Designing an antibody Fv against a Kosakonia DUF5615 protein

Our target is a DUF5615 domain-containing protein from Kosakonia, possibly just one domain of it. The site spans several strands, neighboring loops and a little helix.

The target sequence: MTSNKRWLSFILAEEGTFDALLCKFERAFQQPLICRDDKGRYIARAVCQDFEIQVIDKQDRLSELLCDEHYVLDVIIASDDHFNEAFEARIKALLSDHAIQWTRRRWAPHSLS

The starting Fv: VH: EVQLVESGGGLVQPGGSLRLSCAASGFTSDFLFTHWVRQAPGKGLEWVGWIDQEDGQTDYADSVKGRFTISADTSKNTAYLQMNSLRAEDTAVYYCARERILKPYWGQGTLVTVSS VL: DIQMTQSPSSLSASVGDRVTITCRASQDIDEDLAWYQQKPGKAPKLLIYSADLLDSGVPSRFSGSGSGTDFTLTISSLQPEDFATYYCQQDYSSPLTFGQGTKVEIK

This is the structural model for those sequences.
């Protein structure tokens, strides 16, 4: 039996600090982001009404090999109600309205058909 | 140093079982699937399955569904591939890979040989 | 399942040659394509992700392009260490599938 959990992920094109980026996301999603240290990488999470988000720092403070070139946004849904183009467009509009730049996005584990 | 290290490969008879381990260091709480990928001698790469290490959800290739089980122990940052009812065509080097939208990380592989 | 078809299956080239390898997806996969290099007895090494983004530490002679169904890996000036098998891989949808590989050999 396959899971309904889906990830809509964005490679962000933001140049500022992680803290500045988190401020943009808190305004955009109207939720506080709770930041945790995951073995040298900061990951900030918010639970929205019907999905979750996480924002992932590009710097890993314990391993240079794990450092990324870009910040990442994950939007995590638990039901197929949001597994559609309308929800994706809603997220893209939210990012655009709050001047959050991105270059690539991907659904996982399965794409929209 | 950060590495993915597979272990547990070896020689096993058809119908037998074997458990592979994939030990990793580094962060665990992002958009990460741990994948198992195999490569039969002289052949290309074949995806076997994945696990979401945070919530334990899995998916499998049809060729292994019902025979292989992927699990994870987040306290050890380790994923496992339990292989049951092994067949000769399961002979391959088994790699684990930690998937991310930006860049995946691969282990060095462990050889499984299924032969009488 | 999304089929990934590479061309050519093999090629012979000399040091300094420009090498082009193509990968075609059986459906639109946006930019969700990676390129790997694999040498005998070694795990695949990521070269390019998201179609055209060069992994850190990969020489600039490697480049990727494409979107949708047609993708290209280019090696602008082949070096001795570039003789290997190259795979494309889509990460658009599970199961994650690979091309059959392109072996690059010394002419």
């Amino acid at each position: 039996m396959t899971s309904n959990k889906r990830w809509l992920s964005f490679i962000l094109a933001e140049e500022g600090t992680f803290d500045a980026l988190l401020c943009k996301f808190e305004r955009a999603f109207q939720q506080p982001l709770i930041c945790r240290d995951d073995k040298g990488r900061y990951i900030a999470r918010a639970v929205c009404q019907d999905f979750e988000i996480q924002v992932i720092d590009k710097q890993d403070r314990l391993s240079e090999l794990l450092c990324d070139e870009h910040y990442v946004l994950d939007v995590i849904i638990a039901s197929d109600d949001h597994f559609n183009e309308a929800f994706e467009a809603r997220i893209k509009a939210l990012l655009s309205d709050h001047a959050i730049q991105w270059t690539r996005r991907r659904w996982a584990p399965h794409s929209l058909s | 140093e950060v590495q993915l290290v597979e272990s547990g490969g070896g020689l096993v008879q058809p119908g037998g079982s074997l458990r592979l381990s994939c030990a990793a260091s580094g962060f665990t709480s992002d958009f990460l699937f741990t994948h198992w990928v195999r490569q039969a001698p002289g052949k290309g790469l074949e995806w076997v399955g994945w696990i979401d290490q945070e919530d334990g959800q899995t998916d499998y290739a049809d060729s292994v569904k019902g025979r292989f089980t992927i699990s994870a122990d987040t306290s050890k940052n380790t994923a496992y591939l339990q292989m049951n009812s092994l067949r000769a065509e399961d002979t391959a080097v088994y790699y684990c890979a930690r998937e991310r939208i930006l860049k995946p990380y691969w282990g060095q592989g462990t050889l499984v040989t299924v032969s009488s | 399942d999304i089929q990934m078809t590479q061309s050519p299956s093999s090629l012979s080239a000399s040091v300094g040659d420009r090498v082009t390898i193509t990968c075609r997806a059986s459906q639109d996969i946006d930019e969700d394509l990676a390129w790997y290099q694999q040498k005998p007895g070694k795990a695949p090494k990521l070269l390019i992700y998201s179609a055209d983004l060069l992994d850190s530490g990969v020489p600039s002679r490697f480049s990727g392009s494409g979107s949708g169904t047609d993708f290209t890996l280019t090696i602008s000036s082949l070096q001795p260490e570039d003789f290997a098998t190259y795979y494309c891989q889509q990460d658009y949808s599970s199961p994650l599938t690979f091309g059959q590989g392109t072996k690059v050999e010394i002419k």

H: and L: mark the binder's heavy and light chains, each numbered sequentially; unprefixed residues belong to the target. Each step edits the template, our best design so far. Every structure and every effect on binding you will hear about is computed, not measured.

1. We begin with H:glycine 26 to alanine, H:serine 29 to tyrosine and L:tyrosine 49 to serine: the binder is predicted to hold the target far more loosely. No reliable pose emerges, so we can only infer why. In CDR-H1, H:Ser29 hydrogen-bonds to Asp38, and a bulky ring may not fit there. The other two positions were only grazing the target.

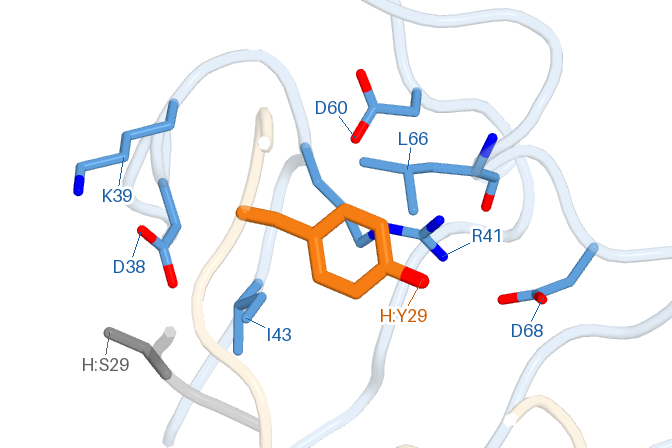
H:serine 29 to tyrosine near Asp38 and Arg41, overlaid on the template's pose, with the old side chain gray, the new orange and target residues blue. Here and below, any dashes link polar atoms that lie close in one sampled model; the discussion ignores those that don't recur across predictions.

2. Introduced together, H:threonine 28 to aspartate and H:glutamate 54 to tryptophan leave predicted affinity roughly conserved. H:Asp28 trades a backbone hydrogen bond with Asp38 for a salt bridge with Arg41, but sits near the like-charged Asp60. H:Trp54 packs against Trp7, while H:Phe33 loses that contact. Gains and losses may cancel, and the template stays.

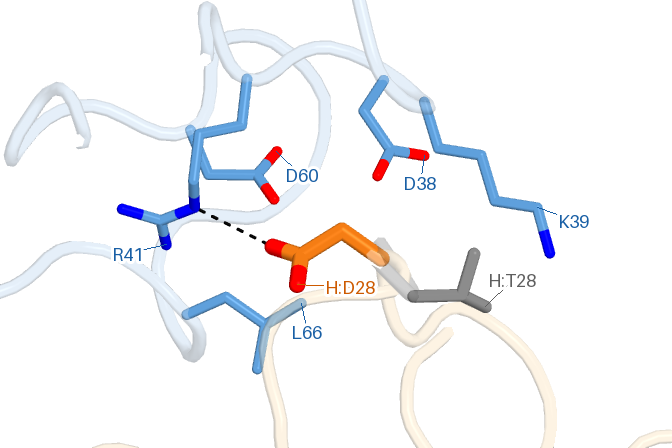
H:threonine 28 to aspartate among Asp38, Arg41 and Asp60.

3. Here we examine H:glycine 26 to glutamine, H:phenylalanine 27 to arginine and H:phenylalanine 31 to leucine. Modelled binding is diminished. H:Gln26 reaches Leu66, and position 31 still has no stable partner. But the ring that lay against Asp38 and Arg41 becomes a positive side chain that merely brushes Lys39, a plausible cost.

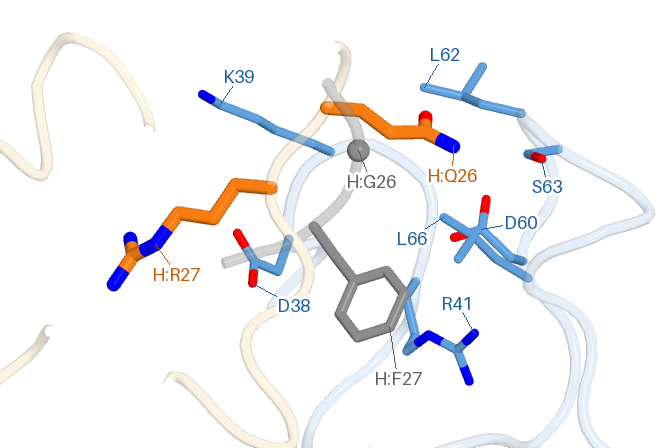
H:phenylalanine 27 to arginine and H:glycine 26 to glutamine near Lys39, Arg41 and Leu66.

4. The short version for L:tyrosine 49 to isoleucine, L:aspartate 52 to isoleucine and L:aspartate 91 to glutamine: much worse predicted binding. There is no trustworthy pose to inspect. In the template, L:Asp52 pairs with Arg104 and L:Asp91 with Arg106, so removing both charges probably hurts.

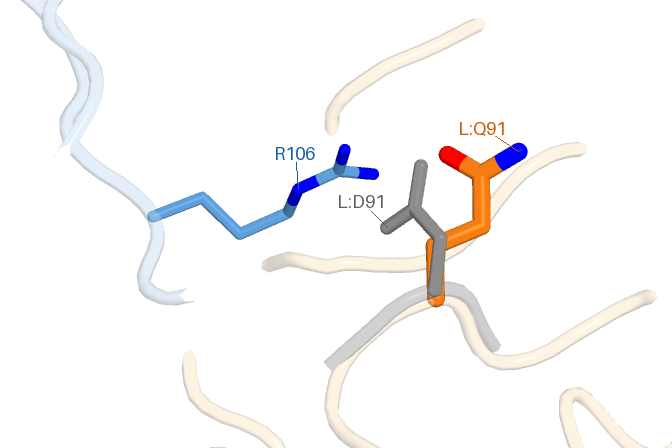
L:aspartate 91 to glutamine beside Arg106, overlaid on the template's pose.

5. Now the binder is changed by H:phenylalanine 31 to lysine, H:aspartate 59 to leucine and L:glutamate 31 to tyrosine. What follows for predicted binding is impairment. H:Lys31 gains contact with Gln54 but brings positive charge near Arg45, and neighboring H:Asp30 leaves Ile56. Repulsion may be disturbing the loop. L:Tyr31 packs on Arg104 as the glutamate did, and position 59 still just grazes His110.

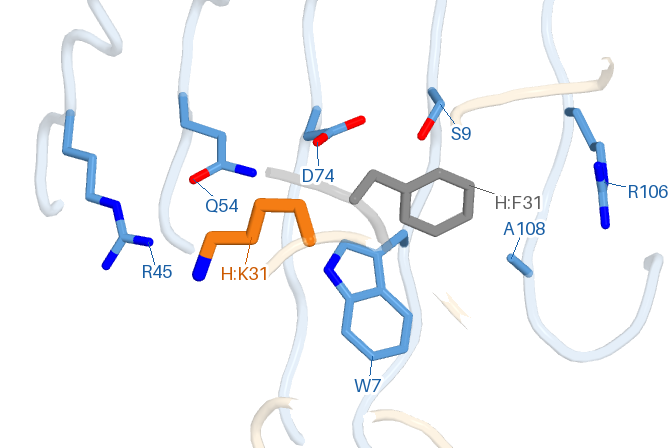
H:phenylalanine 31 to lysine near Arg45 and Gln54.

6. As for H:aspartate 52 to lysine with L:serine 50 to threonine, the modelled complex is far looser. H:Lys52, in CDR-H2, gains Trp7 packing and a hydrogen bond to the Lys5 backbone, while L:Thr50 remains against Arg104. Elsewhere, CDR-H1 loses contacts with Asp38, Ile56 and Trp7. A lysine beside Lys5 may be unwelcome, but the contacts hardly explain so large a drop.

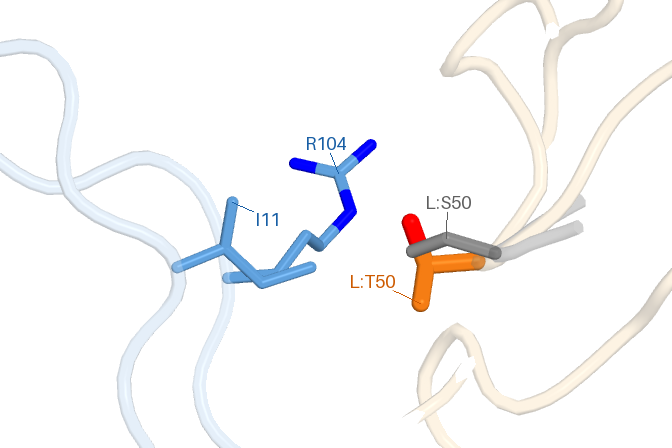
L:serine 50 to threonine near Ile11 and Arg104.

7. Introducing H:aspartate 59 to asparagine, L:tyrosine 92 to leucine and L:serine 94 to threonine compromises predicted affinity. All three face the target's C-terminal loop. L:Leu92 keeps the tyrosine's contact with Ser111, and the others remain marginal near His110. The contacts offer no clear explanation.

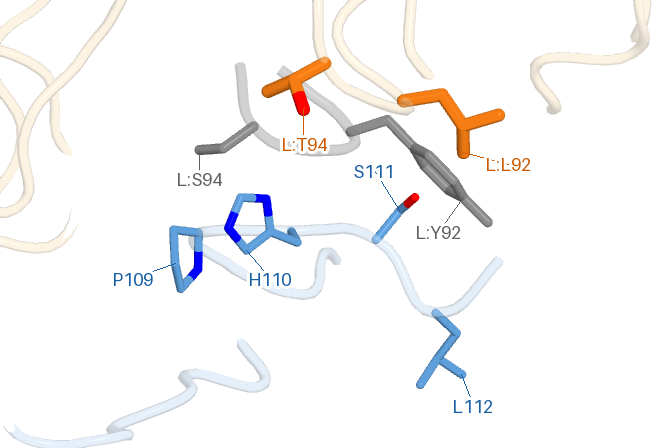
L:tyrosine 92 to leucine and L:serine 94 to threonine along Pro109, His110 and Ser111.

8. Next we examine H:glycine 26 to arginine and L:aspartate 91 to lysine. Computed binding is diminished. H:Arg26 finds Leu62, but in CDR-L3 the salt bridge and backbone hydrogen bond to Arg106 give way to two adjacent positive charges. That reversal is the natural suspect, although every variant replacing H:Gly26 has also fared worse.

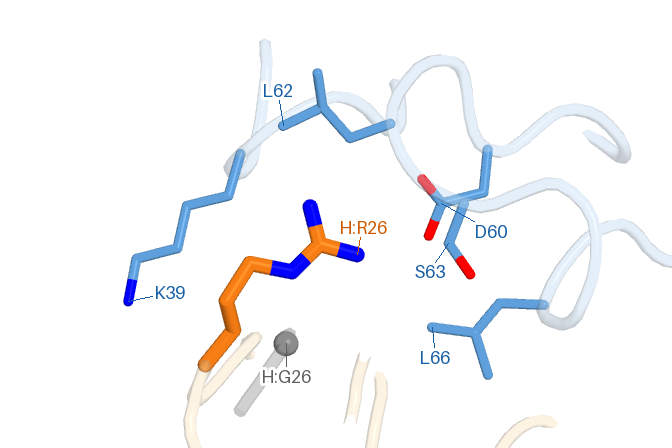
H:glycine 26 to arginine near Leu62 and Leu66, with the template overlaid on the new pose.

9. In short, H:glutamate 99 to tryptophan with L:serine 50 to valine likely means worse binding. H:Trp99, in CDR-H3, packs on Arg106 but forfeits the salt bridge. L:Val50 packs on Arg104 but has no hydroxyl to hydrogen-bond with. These arginines seem to want polar partners as well as packing.

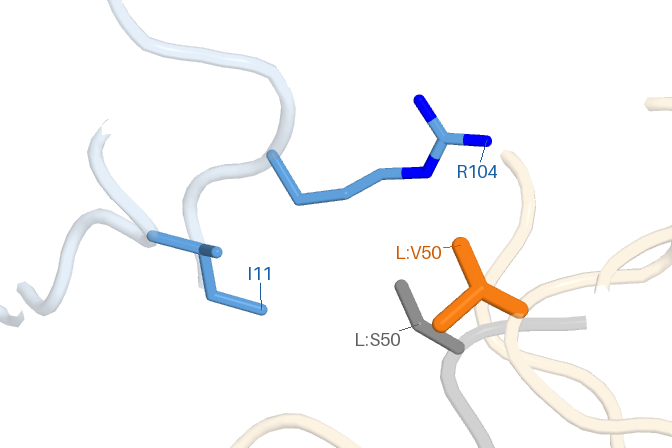
L:serine 50 to valine beside Arg104 and Ile11.

10. We change H:serine 29 to leucine, H:phenylalanine 31 to glycine and H:glutamate 54 to aspartate. The prediction is impaired binding. H:Asp54 forms a salt bridge with Lys5, but H:Leu29 loses the serine's hydrogen bonds to Asp38, and H:Gly31 only skims Trp7. H:Arg100 also parts from Asp68. A loosened CDR-H1 may outweigh the new charge pair.

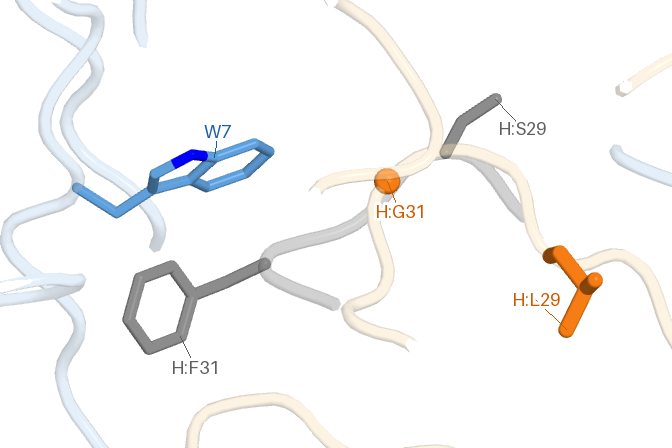
H:serine 29 to leucine and H:phenylalanine 31 to glycine, shown with Trp7, with the template overlaid on the new pose.

11. With H:aspartate 52 to valine and H:glutamate 54 to aspartate, the binder is predicted to grip more tightly. Both original residues barely met the target. Now H:Val52 packs against Trp7 and Pro109, whose rings plausibly suit a small hydrophobe, and H:Asp54 touches Trp7 and pairs with Lys5, this time with CDR-H1 unedited. Both edits enter the template.

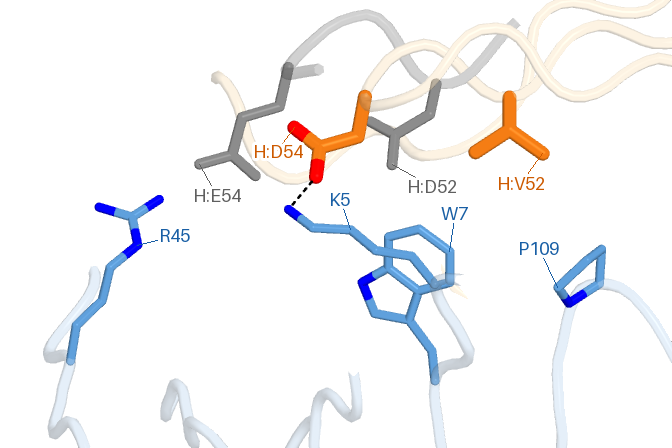
H:aspartate 52 to valine and H:glutamate 54 to aspartate near Lys5, Trp7 and Pro109.

12. Introduced into this template, H:isoleucine 101 to valine, L:glutamate 31 to tyrosine and L:aspartate 91 to glutamate leave predicted affinity about the same. H:Val101 keeps Ser9 and Val72 and adds Ile11, while L:Tyr31 retains Arg104. L:Glu91 largely withdraws from Arg106, though it preserves the negative charge, which may be why it is tolerated. We carry none forward.

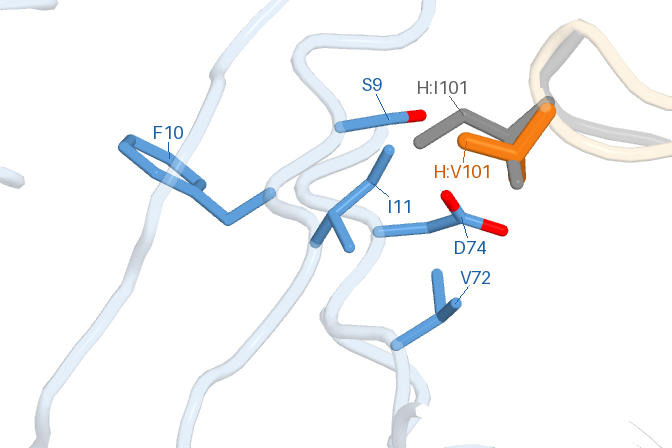
H:isoleucine 101 to valine near Ser9, Ile11 and Val72.

13. Here we examine H:isoleucine 101 to phenylalanine, L:aspartate 32 to phenylalanine and L:serine 50 to threonine. Modelled binding is enhanced. H:Phe101 gives up Val72 but spans Ser9, Phe10, Ile11, Arg104 and Arg106. L:Phe32 packs on Arg106, which the aspartate hardly reached. Flat rings suit arginine's planar tip, a likely source of the gain. L:Thr50 preserves the hydrogen bonds to Arg104, suggesting it was not the main problem in step 6. All three join the template.

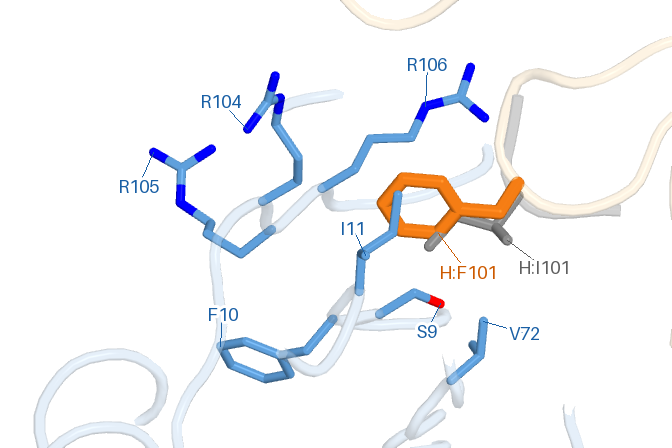
H:isoleucine 101 to phenylalanine among Ser9, Phe10, Ile11, Arg104 and Arg106.

14. The short version for H:threonine 28 to serine, L:glutamate 31 to tyrosine and L:aspartate 55 to asparagine: likely better binding. H:Ser28 keeps its packing and adds a hydrogen bond to Arg41. L:Tyr31 now hydrogen-bonds to the Arg105 backbone, which it did not in steps 5 and 12, so context seems to matter. L:Asn55 removes a negative charge near Glu69. We cannot apportion the credit, and the template takes all three.

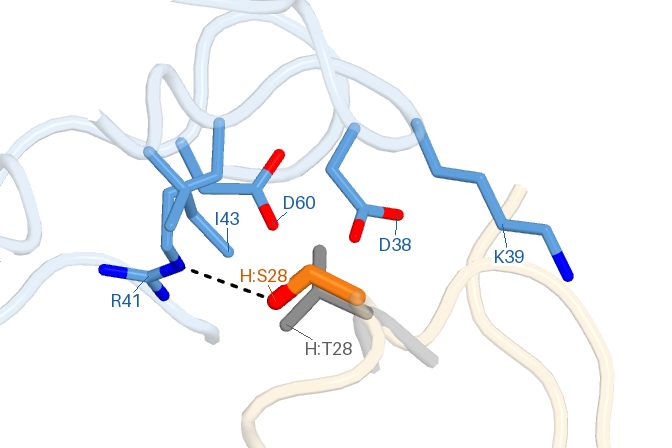
H:threonine 28 to serine beside Asp38 and Arg41.

15. The binder is changed by H:aspartate 54 to glutamate, H:glutamate 99 to glycine and H:phenylalanine 101 to isoleucine. Impaired binding is the predicted result. H:Glu54 keeps the Lys5 salt bridge but leaves Trp7. H:Gly99 cannot pair with Arg106, although L:Asp91 does so again. H:Ile101 shifts toward Trp7 and Ala108, abandoning the strand from Ser9 to Ile11. The two CDR-H3 losses are plausible causes.

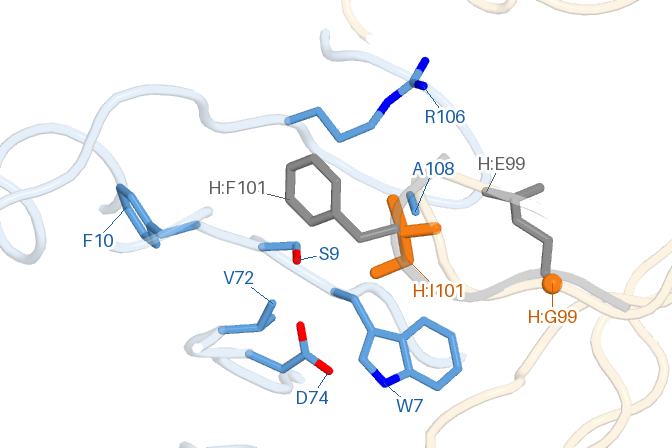
H:phenylalanine 101 to isoleucine and H:glutamate 99 to glycine near Trp7, Ser9, Arg106 and Ala108.

16. Regarding H:phenylalanine 31 to tyrosine, H:aspartate 55 to glutamine and L:aspartate 30 to asparagine, the variant is predicted to bind much like the template. Either ring at H:31 rests on Leu66. H:Gln55 gains a hydrogen bond to Ser3 and packs on Lys5 and Trp7, but H:Asp54 loses that packing, and L:Asn30 drops the salt bridge to Arg105. The trade appears even, and the template stays.

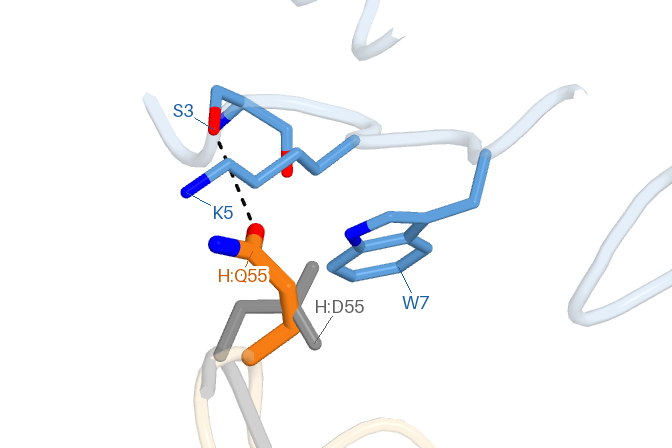
H:aspartate 55 to glutamine near Ser3, Lys5 and Trp7.

Our best design is therefore the one from step 14, which combines the edits of steps 11, 13 and 14. It has a confidently modelled interface and is predicted to bind far better than the start.

Its sequence: VH: EVQLVESGGGLVQPGGSLRLSCAASGFSSDFLFTHWVRQAPGKGLEWVGWIVQDDGQTDYADSVKGRFTISADTSKNTAYLQMNSLRAEDTAVYYCARERFLKPYWGQGTLVTVSS VL: DIQMTQSPSSLSASVGDRVTITCRASQDIDYFLAWYQQKPGKAPKLLIYTADLLNSGVPSRFSGSGSGTDFTLTISSLQPEDFATYYCQQDYSSPLTFGQGTKVEIK

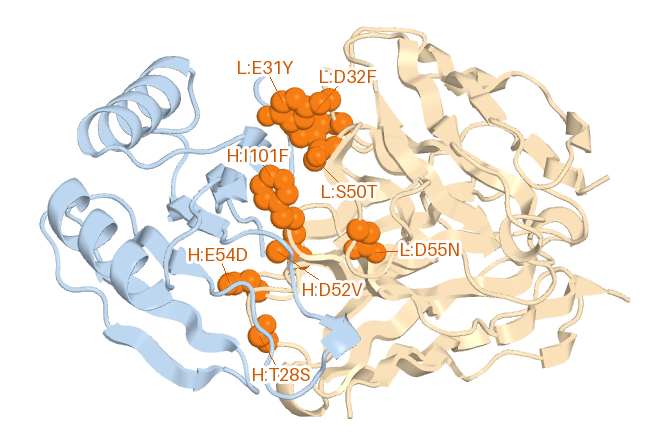
The final complex, with the target pale blue, the binder pale orange and side chains that differ from the start as orange spheres.

So what does this target want? Remembering that every step bundled several edits, the predictions favor surrounding Arg104, Arg105 and Arg106 with both acids and rings. H:Glu99, L:Asp52 and L:Asp30 supply salt bridges, though the last seems negotiable, and L:91 does best staying acidic. H:Phe101, L:Phe32 and L:Tyr31 supply aromatic packing, and L:50 offers a small hydroxyl side chain.

Around Trp7, Pro109 and Lys5, the predictions favor a small hydrophobe at H:52 and a short acid at H:54. At Asp38 and Arg41, they favor serines at H:28 and H:29, with glycine retained at H:26 and rings at H:27 and H:31 for Leu66. H:Arg100 and H:Lys103 answer the acidic Asp68 and Glu69.

They argue against putting positive charge near Lys5, Lys39, Arg45 or Arg106, bulk at H:29, or uncharged residues in place of the acids serving Arg104 and Arg106.